User: How does this starting antibody Fv sit on its target, an ester cyclase from Bacteroidota?

Target: MIAIDSKKFVQEYFDAISGKPKTPALLGEYISDAELIEHIMVFENAFPNYDLLADDFICEDNKVVVRARAKGKHQGDLMGIAPTGMPIDLPFVIIYEISNEKISKGWLFYDSKVLMDQLGLGSSN

Starting design: VH: EVQLVQSGAEVKKPGESLKISCKGSGYSIHFPGTGWVRQMPGKGLEWMGMIYVALNGTYYSEKFKVQVTISADKSISTAYLQWSSLKASDTAMYYCAREGTNDETGLNYWGQGTLVTVSS VL: DIVMTQTPLSLSVTPGQPASISCRSSQSLLYENGKNYLHWYLQKPGQSPQLLIYEASNRFSGVPDRFSGSGSGTDFTLKISRVEAEDVGVYYCMQSLEMPPTFGQGTKVEIK

Modelled complex:
């Protein structure tokens, strides 16, 4: 019951932001985790209107695990890294905790070497 | 207020290990890159490398990539520069610096420096 | 790596007079977003470097308005309209367009 509602909520969230300008106001409709919002805004700045593509969901109680991909083009500063113009297609997993009808916590997992390689910065350790 | 506070001066012998620290306050070290810059006595500035905590990644200048390890502990807002085996030629001032982000790029805030002296 | 070349390497200035420092990059630092990824730093004697100008022409917070930056592409200039005693030190340009970031050799500014 809760798992069904949580999955639908996360699907609606992805639909609301994927491929679209992301703003703190829009993200705040779905997310109460301030650190997660800050992370998304950092990536939105670097990859304007990046896509979020959900490939798989695993739901239990108030947690939703999404296996997903982020797709975009590096056209803005990424934490001080100047834009490279390179496309990304970054596989990731995120664990969402749903509380009070919002994402109250997110745990993001991805292979940082894949991202750095896609940006042409993968020659370092 | 944004501040970077580095660990104190070190006097070491060749072959010893060393880990110096850079504590950031007034901001999260998760997002802006934290870099290390070497200044040999009487010489200019040399960019050594950066850590991007949010990307779980480091980037090293070619000169330094097998010489040092850069790491961070987000829970205490601290970046580190580490040698496994110091050489006399590692004697220098080491600065940490925070990278600006989307509208203020560059190394915008600097630590006070850590003098490392390695004498045989 | 992008090579950054500063001229002059040393500059002696009468107090109250202008000073000008040139920085040239081996390739353009201008990206399609209109930004020049070129920054100026001052290292005063016995101090850590401090940011003066970011992205070629923007003064960093707290930097006096006698400092100005100009230029685009491969040629950049830092100007001090009236040099004061506190302005002595070594000035560096740095590019951040291409990893790894690289510094110029430095320009030592002295009061004569």
């Amino acid at each position: 019951m809760i798992a069904i509602d949580s999955k639908k909520f996360v699907q609606e969230y992805f639909d609301a932001i994927s491929g679209k300008p992301k703003t703190p106001a829009l993200l705040g409709e779905y997310i109460s985790d301030a650190e997660l919002i800050e992370h998304i805004m950092v990536f939105e700045n670097a990859f304007p209107n990046y896509d979020l593509l959900a490939d798989d969901f695993i739901c239990e109680d108030n947690k939703v695990v999404v296996r997903a991909r982020a797709k975009g083009k590096h056209q803005g500063d990424l934490m001080g890294i100047a834009p490279t113009g390179m496309p990304i297609d970054l596989p990731f997993v995120i664990i969402y905790e749903i509380s009070n009808e919002k994402i109250s916590k997110g745990w993001l997992f991805y292979d940082s070497k894949v991202l750095m390689d896609q940006l042409g910065l993968g020659s370092s350790n | 207020e944004v501040q970077l506070v580095q660990s104190g001066a070190e006097v070491k012998k060749p072959g010893e290990s060393l880990k110096i620290s850079c504590k950031g306050s007034g901001y999260s070290i998760h997002f802006p890159g934290t870099g290390w810059v070497r200044q040999m006595p009487g010489k200019g500035l040399e960019w050594m490398g950066m850590i991007y905590v949010a990307l779980n990644g480091t980037y090293y200048s070619e000169k330094f990539k097998v010489q040092v390890t850069i790491s961070a502990d987000k829970s205490i807002s601290t970046a580190y520069l580490q040698w496994s085996s110091l050489k006399a030629s590692d004697t220098a001032m080491y600065y940490c610096a925070r990278e600006g982000t989307n509208d203020e790029t560059g190394l915008n805030y600097w630590g006070q420096g850590t003098l490392v002296t390695v004498s045989s | 790596d992008i090579v950054m070349t500063q001229t002059p390497l040393s500059l002696s200035v009468t107090p109250g007079q202008p000073a000008s420092i040139s920085c040239r990059s081996s390739q353009s630092l201008l990206y399609e977003n209109g930004k020049n990824y070129l920054h100026w730093y001052l290292q005063k004697p016995g101090q850590s470097p401090q940011l003066l100008i970011y992205e070629a022409s923007n003064r960093f917070s707290g930097v006096p308005d006698r400092f100005s930056g100009s230029g685009s592409g491969t040629d950049f200039t830092l100007k001090i309209s009236r040099v004061e005693a506190e302005d002595v030190g070594v000035y560096y340009c740095m590019q951040s367009l291409e990893m790894p970031p690289t510094f110029g050799q430095g320009t030592k500014v002295e009061i004569k």

Model: Every structure and binding outcome described here is predicted by computation rather than measured. Residues are numbered sequentially along each chain, not by an antibody scheme.

Heavy-chain Phe31, Tyr52, Ala54 and Leu55 gather around Met79, in a loop of the target. Heavy-chain Phe31 also lies against the target's helical Glu38, His39 and Val42, while heavy-chain Leu55 reaches target Phe43. Light-chain Tyr31 and Tyr37 rest on target Pro83, and target Asp77 forms a hydrogen bond with light-chain Tyr37 and a salt bridge with light-chain Lys35.

User: What does heavy-chain G33D do?

Model: The design ranks far lower than the start. Heavy-chain Gly33, in CDR-H1, only grazes target Met79, and with aspartate there is no reliable placement of the antibody. A charged side chain probably fits poorly so near the hydrophobic cluster. The start remains the running best.

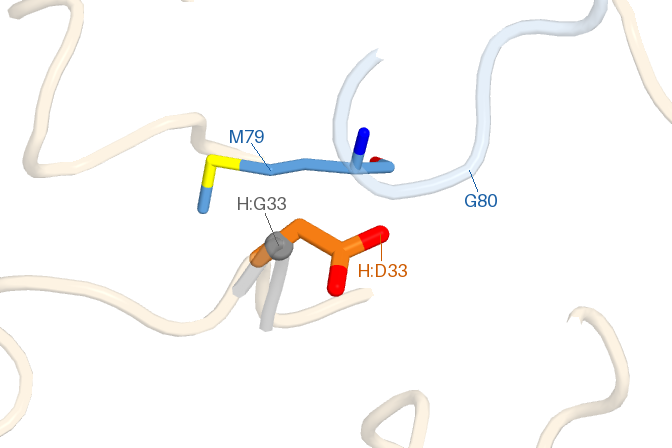
Heavy-chain G33D is shown near target Met79 and Gly80, with the old residue gray, the new one orange and the target's residues blue. Only one of the repeated predictions is pictured each time, with dashes for its possible hydrogen bonds; the discussion ignores those that don't recur across predictions.

User: What about heavy-chain A54L?

Model: The predicted effect is neutral. Heavy-chain Ala54, in CDR-H2, touches target Met79 and makes a backbone hydrogen bond to target Tyr110. Leucine preserves both and extends to target His39 and Phe43. There seems to be room for it, but the added contact brings no clear benefit, so alanine stays.

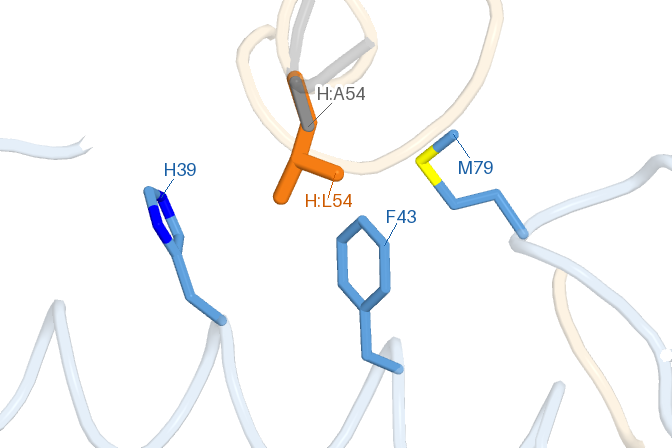
Heavy-chain A54L is shown with target His39, Phe43 and Met79.

User: And heavy-chain H30N?

Model: It ranks about level with the start. Histidine at this CDR-H1 position brushes target His39, while asparagine brushes target Met79. Neither engages much, which may explain why exchanging these polar side chains matters little. The substitution is not kept.

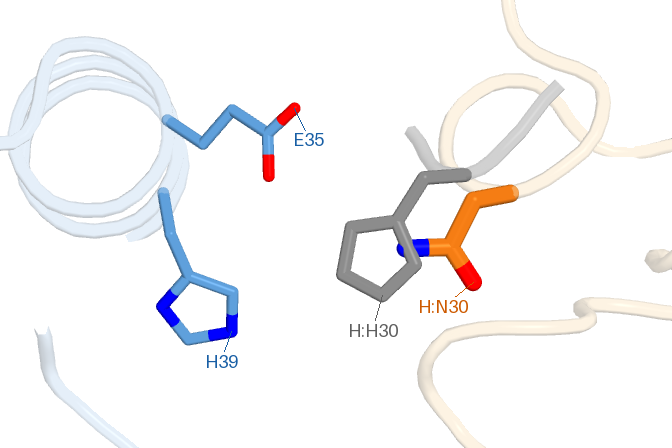
Heavy-chain H30N appears beside target Glu35 and His39.

User: How does light-chain Y31L fare?

Model: The modelled interaction is essentially unchanged. Light-chain Tyr31, in CDR-L1, hydrogen-bonds to target Gln75 and leans on target Pro83. Leucine gives up the bond but keeps the proline contact, suggesting that nonpolar packing is enough here. The start is still the running best.

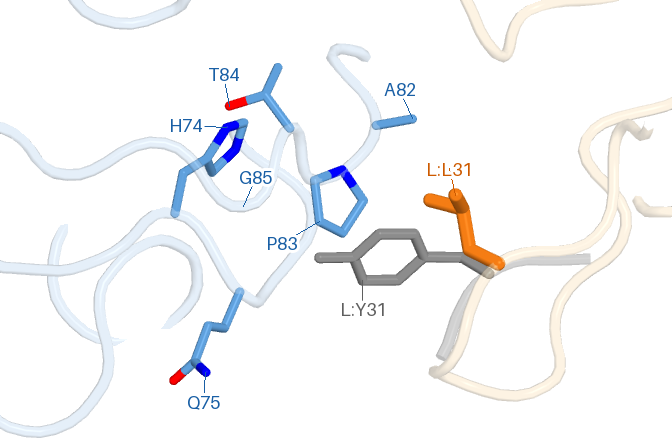
Light-chain Y31L is drawn with target Gln75, Pro83 and their neighbours.

User: What happens with heavy-chain L55R?

Model: The predicted effect is strongly negative. Heavy-chain Leu55, in CDR-H2, nestles against target Phe43 and Met79, with a backbone hydrogen bond to target Ser112. The arginine design has no trustworthy pose from which to read contacts. A likely cause is the cost of burying a charge against such an oily surface. Leucine stays.

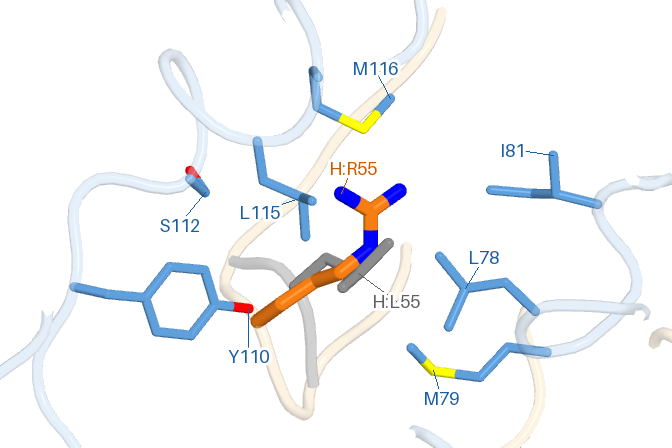
Heavy-chain L55R is laid onto the earlier design's pose, among target residues including Leu78, Met79, Ser112 and Met116.

User: What comes of heavy-chain P32W?

Model: The modelled interaction gets stronger, and this design becomes the running best. Proline and tryptophan both only skim target Met79, so direct contact does not explain the gain.

The changes lie elsewhere. Heavy-chain Phe31 reaches target Glu35, heavy-chain Thr101 hydrogen-bonds to the backbone of target Gly80, and heavy-chain Asn102 makes a backbone hydrogen bond to target Asp77. Meanwhile, heavy-chain Leu55 loses its bond to target Ser112, and heavy-chain Thr105 and light-chain Tyr37 stop packing against target Asp77. Replacing a rigid proline may let CDR-H1 and its neighbours settle differently.

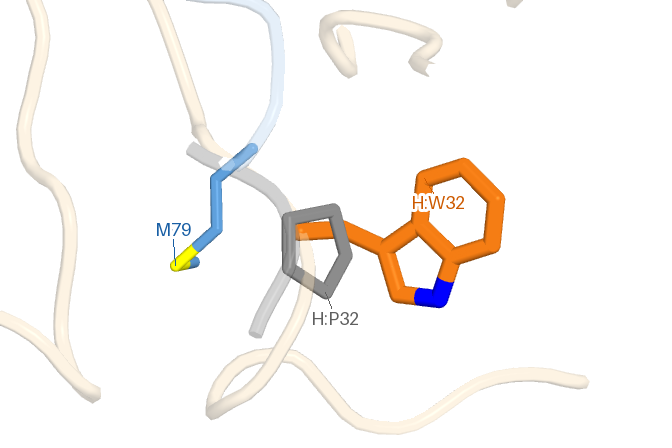
Heavy-chain P32W is shown next to target Met79.

User: On that background, what does heavy-chain A54V do?

Model: It is computed to be unfavorable, so it is dropped. Valine keeps alanine's contact with target Met79 and adds target His39. Light-chain Tyr37 regains its packing against target Asp77, but the new hydrogen bonds from heavy-chain Thr101 and Asn102 disappear. Since the larger leucine is tolerated in the starting design, valine's branching close to the backbone is a likelier problem than its size, though the backgrounds differ.

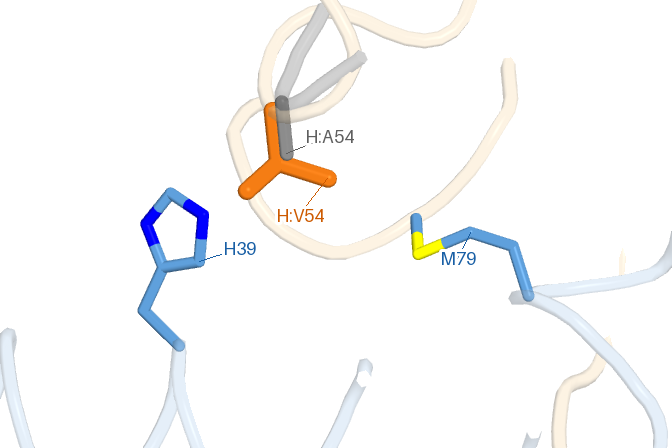
Heavy-chain A54V appears with target His39 and Met79.

User: What about light-chain Y37A?

Model: The modelled interaction gets much weaker. Light-chain Tyr37, in CDR-L1, hydrogen-bonds to target Asp77 and covers target Ala82 and Pro83, whereas alanine makes no lasting contact.

Light-chain Tyr31 picks up target Ala82 but loses a hydrogen bond to the backbone of target Gly85. The salt bridge from light-chain Lys35 to target Asp77 also goes, as does the bond from heavy-chain Thr101 to target Gly80. Light-chain Tyr37 appears to brace a wider network along this loop, and it is retained.

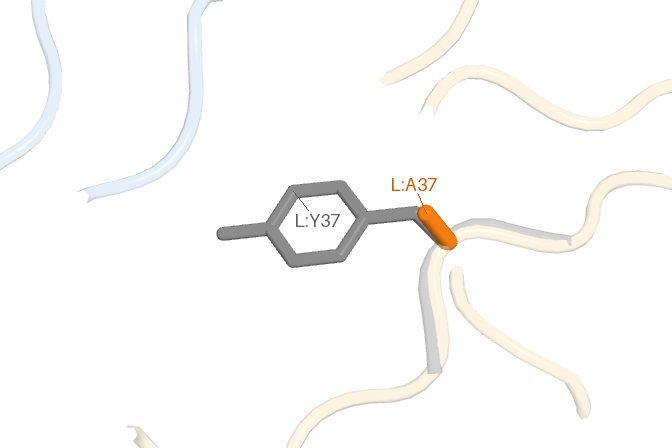
Light-chain Y37A is shown with the old binder laid onto the new pose and no target residue close enough to draw.

User: How does heavy-chain G33Y compare?

Model: It ranks far below the running best and is set aside. Glycine lightly touches target Met79, while the tyrosine design yields no dependable binding arrangement. With an uncharged ring faring badly just as aspartate does, charge alone cannot be the explanation. Limited space or a need for glycine's flexible backbone would fit both.

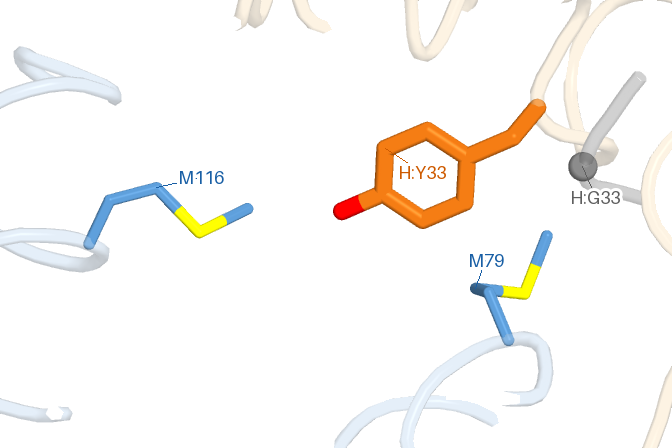
Heavy-chain G33Y is drawn with target Met79 and Met116.

User: And heavy-chain E104M?

Model: The ranking hardly moves. Neither glutamate nor methionine at this CDR-H3 position holds a contact with the target. Around target Asp77, packing by heavy-chain Thr105 and light-chain Tyr37 returns while the backbone bond from heavy-chain Asn102 is lost, perhaps an even trade. The running best is unchanged.

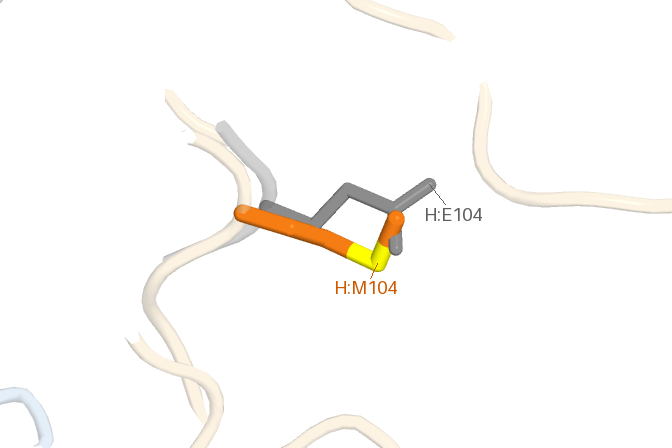
Heavy-chain E104M is shown with no target residue near enough to draw.

User: What is the effect of heavy-chain V53T?

Model: It is computed to be neutral and is not carried forward. Valine and threonine have similar shapes, and each only grazes target Met79 from CDR-H2. Heavy-chain Tyr52 gains contact with target Met116, while heavy-chain Glu99 loses its packing and heavy-chain Thr101 its hydrogen bond at target Gly80. A hydroxyl seems acceptable at a position so little engaged.

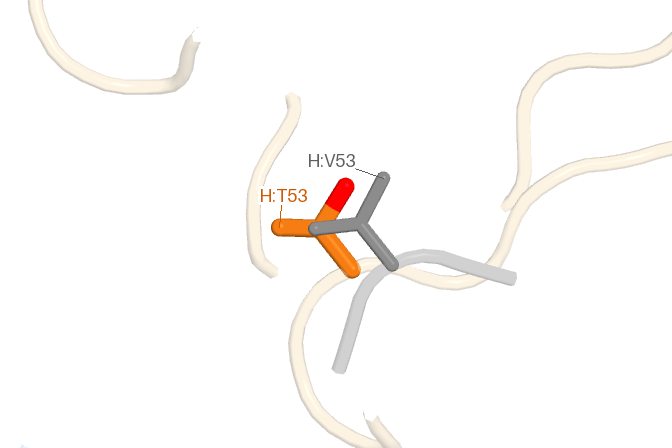
Heavy-chain V53T appears without target residues, none being within drawing range.

User: What does heavy-chain G57W do?

Model: The predicted effect is positive. Glycine at this CDR-H2 position has no stable target contact, but tryptophan spreads across target Ile81, Met116 and Leu121. Heavy-chain Leu55 also reaches target Met116, and heavy-chain Tyr60 gains a backbone hydrogen bond to target Ser124, although heavy-chain Tyr59 leaves target Leu121.

The broad indole ring plausibly helps by shielding a hydrophobic patch from water. G57W joins P32W in the running best.

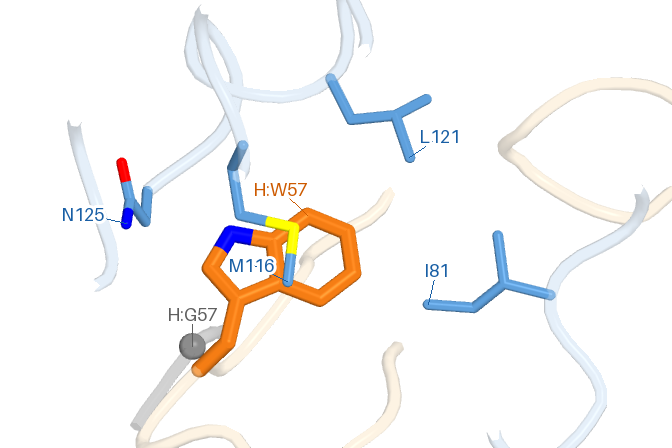
Heavy-chain G57W is shown with target Ile81, Met116, Leu121 and Asn125.

User: How about heavy-chain A54M?

Model: This design ranks alongside the running best, so alanine remains. Methionine reaches beyond target Met79 to His39, Val42 and Phe43 on the target's helix, and light-chain Tyr31 gains a hydrogen bond to target Gln75. However, heavy-chain Phe31 loses target Val42, and heavy-chain Lys65 loses a bond to the backbone of target Ser123. The flexible side chain may partly be taking over surface that a neighbour already covers.

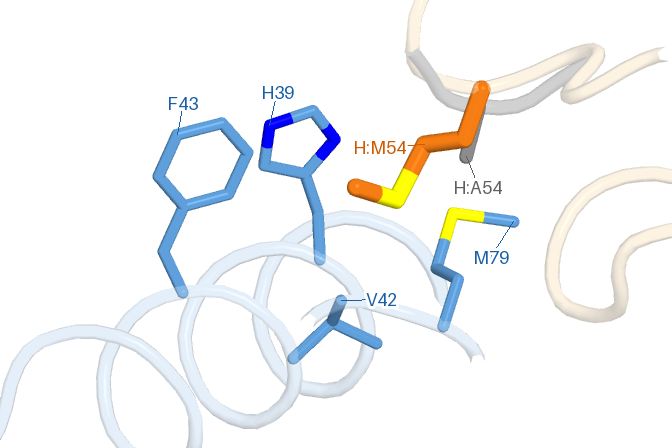
Heavy-chain A54M is drawn with target His39, Val42, Phe43 and Met79.

User: What happens with heavy-chain T105S?

Model: The modelled interaction stays about as strong. Threonine in CDR-H3 brushes target Asp77, and serine, lacking the methyl group, has no persistent contact. The salt bridge from light-chain Lys35 to target Asp77 and the bond from heavy-chain Lys65 to target Ser123 both drop out, suggesting that neither is essential here. The running best keeps threonine.

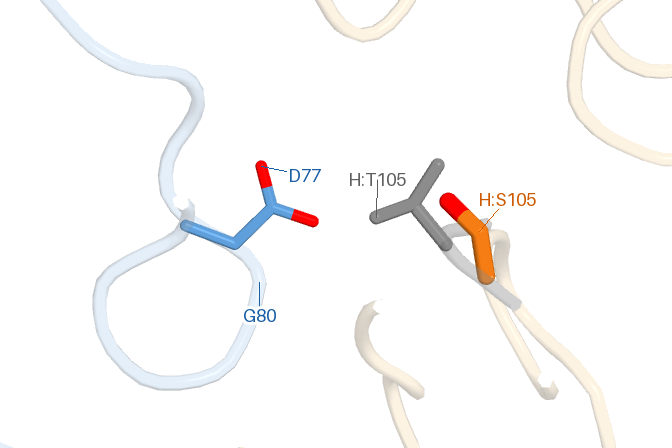
Heavy-chain T105S appears near target Asp77 and Gly80.

User: And heavy-chain G33A?

Model: It is computed to be highly unfavorable. Alanine presses on target Met79, which glycine only skims. New contacts form between heavy-chain Met50 and target Ile81, heavy-chain Leu55 and target Tyr110, and heavy-chain Asn102 and target Asn45. Yet heavy-chain Phe31, Tyr52 and Ala54 lose target Val42, Ile81 and Met79, respectively.

Even a methyl group seems to disturb the surrounding fit. Together with aspartate and tyrosine, this suggests that the position needs glycine's small size or backbone freedom. Glycine stays.

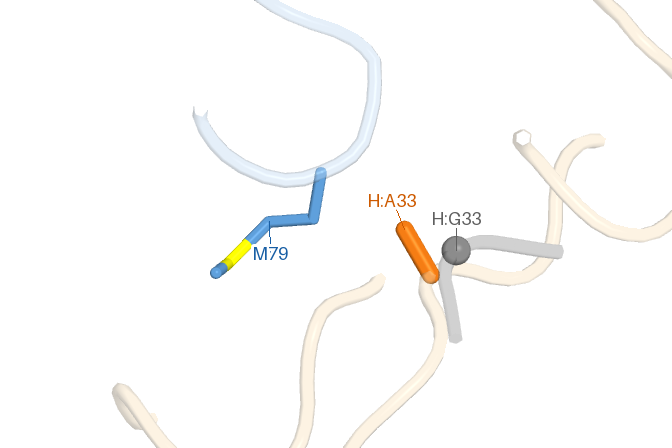
Heavy-chain G33A is shown beside target Met79.

User: How does heavy-chain Y52L fare?

Model: It ranks higher and becomes the running best. Leucine in CDR-H2 contacts target Met79 and Ile81, just as tyrosine does. Heavy-chain Met50 now meets target Ile81, and heavy-chain Asn102 meets target Asn45. Heavy-chain Tyr59 and Tyr60 let go of target Ser124, and heavy-chain Lys65 of target Ser123.

A smaller aliphatic side chain may let the target's hydrophobic loop seat more snugly, outweighing the contacts lost near the end of the target chain.

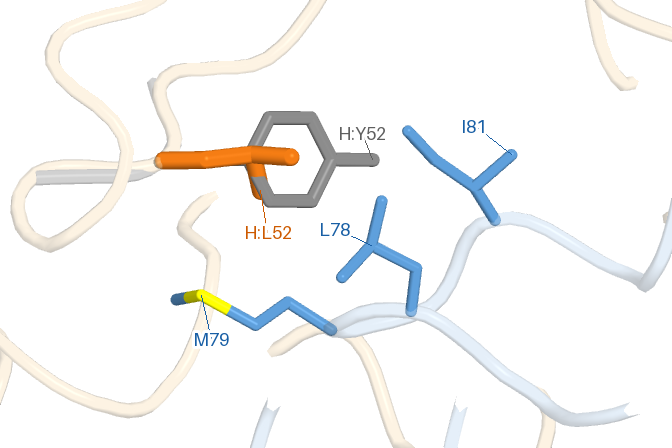
Heavy-chain Y52L is drawn with target Leu78, Met79 and Ile81.

User: What about light-chain E98K?

Model: The predicted effect is negligible. Neither glutamate nor lysine at this CDR-L3 position engages the target steadily, which probably explains why reversing the charge matters so little. The substitution is left out.

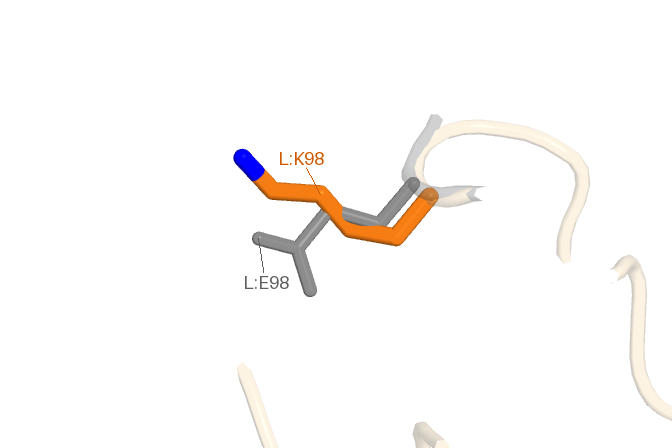
Light-chain E98K is shown with no target residue close enough to include.

User: Which design is best overall?

Model: The design carrying heavy-chain P32W, G57W and Y52L is best. It ranks far higher than the start, and its interface is predicted with confidence.

Its sequence is: VH: EVQLVQSGAEVKKPGESLKISCKGSGYSIHFWGTGWVRQMPGKGLEWMGMILVALNWTYYSEKFKVQVTISADKSISTAYLQWSSLKASDTAMYYCAREGTNDETGLNYWGQGTLVTVSS VL: DIVMTQTPLSLSVTPGQPASISCRSSQSLLYENGKNYLHWYLQKPGQSPQLLIYEASNRFSGVPDRFSGSGSGTDFTLKISRVEAEDVGVYYCMQSLEMPPTFGQGTKVEIK

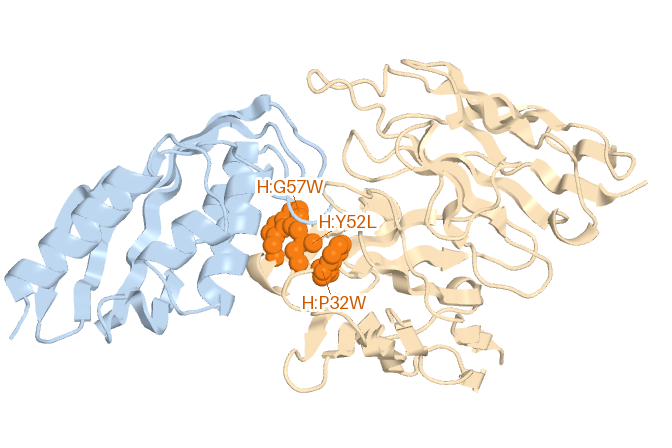
The whole final complex is shown with the target pale blue, the binder pale orange and the side chains from heavy-chain P32W, Y52L and G57W as orange spheres.

User: What does this target want from a binder?

Model: The predictions favor hydrophobic coverage of target Met79 and Ile81, extending to target Phe43, Met116 and Leu121. Heavy-chain Leu52 and Leu55 supply aliphatic packing, heavy-chain Trp57 adds a broad ring, and heavy-chain Phe31 lies along the nearby helix. Tryptophan is preferred to proline at heavy-chain position 32, apparently for an indirect reason.

They also favor polar partners along the target loop. Light-chain Tyr37 offers a hydroxyl to target Asp77 and a ring to target Ala82 and Pro83, while heavy-chain Thr101 and Asn102 hydrogen-bond to target Gly80 and Asp77, respectively.

They argue against replacing heavy-chain Gly33, putting arginine at heavy-chain position 55 or trimming light-chain Tyr37 to alanine, and less severely against valine at heavy-chain position 54. Alanine is enough there: leucine and methionine touch more of the target without ranking higher.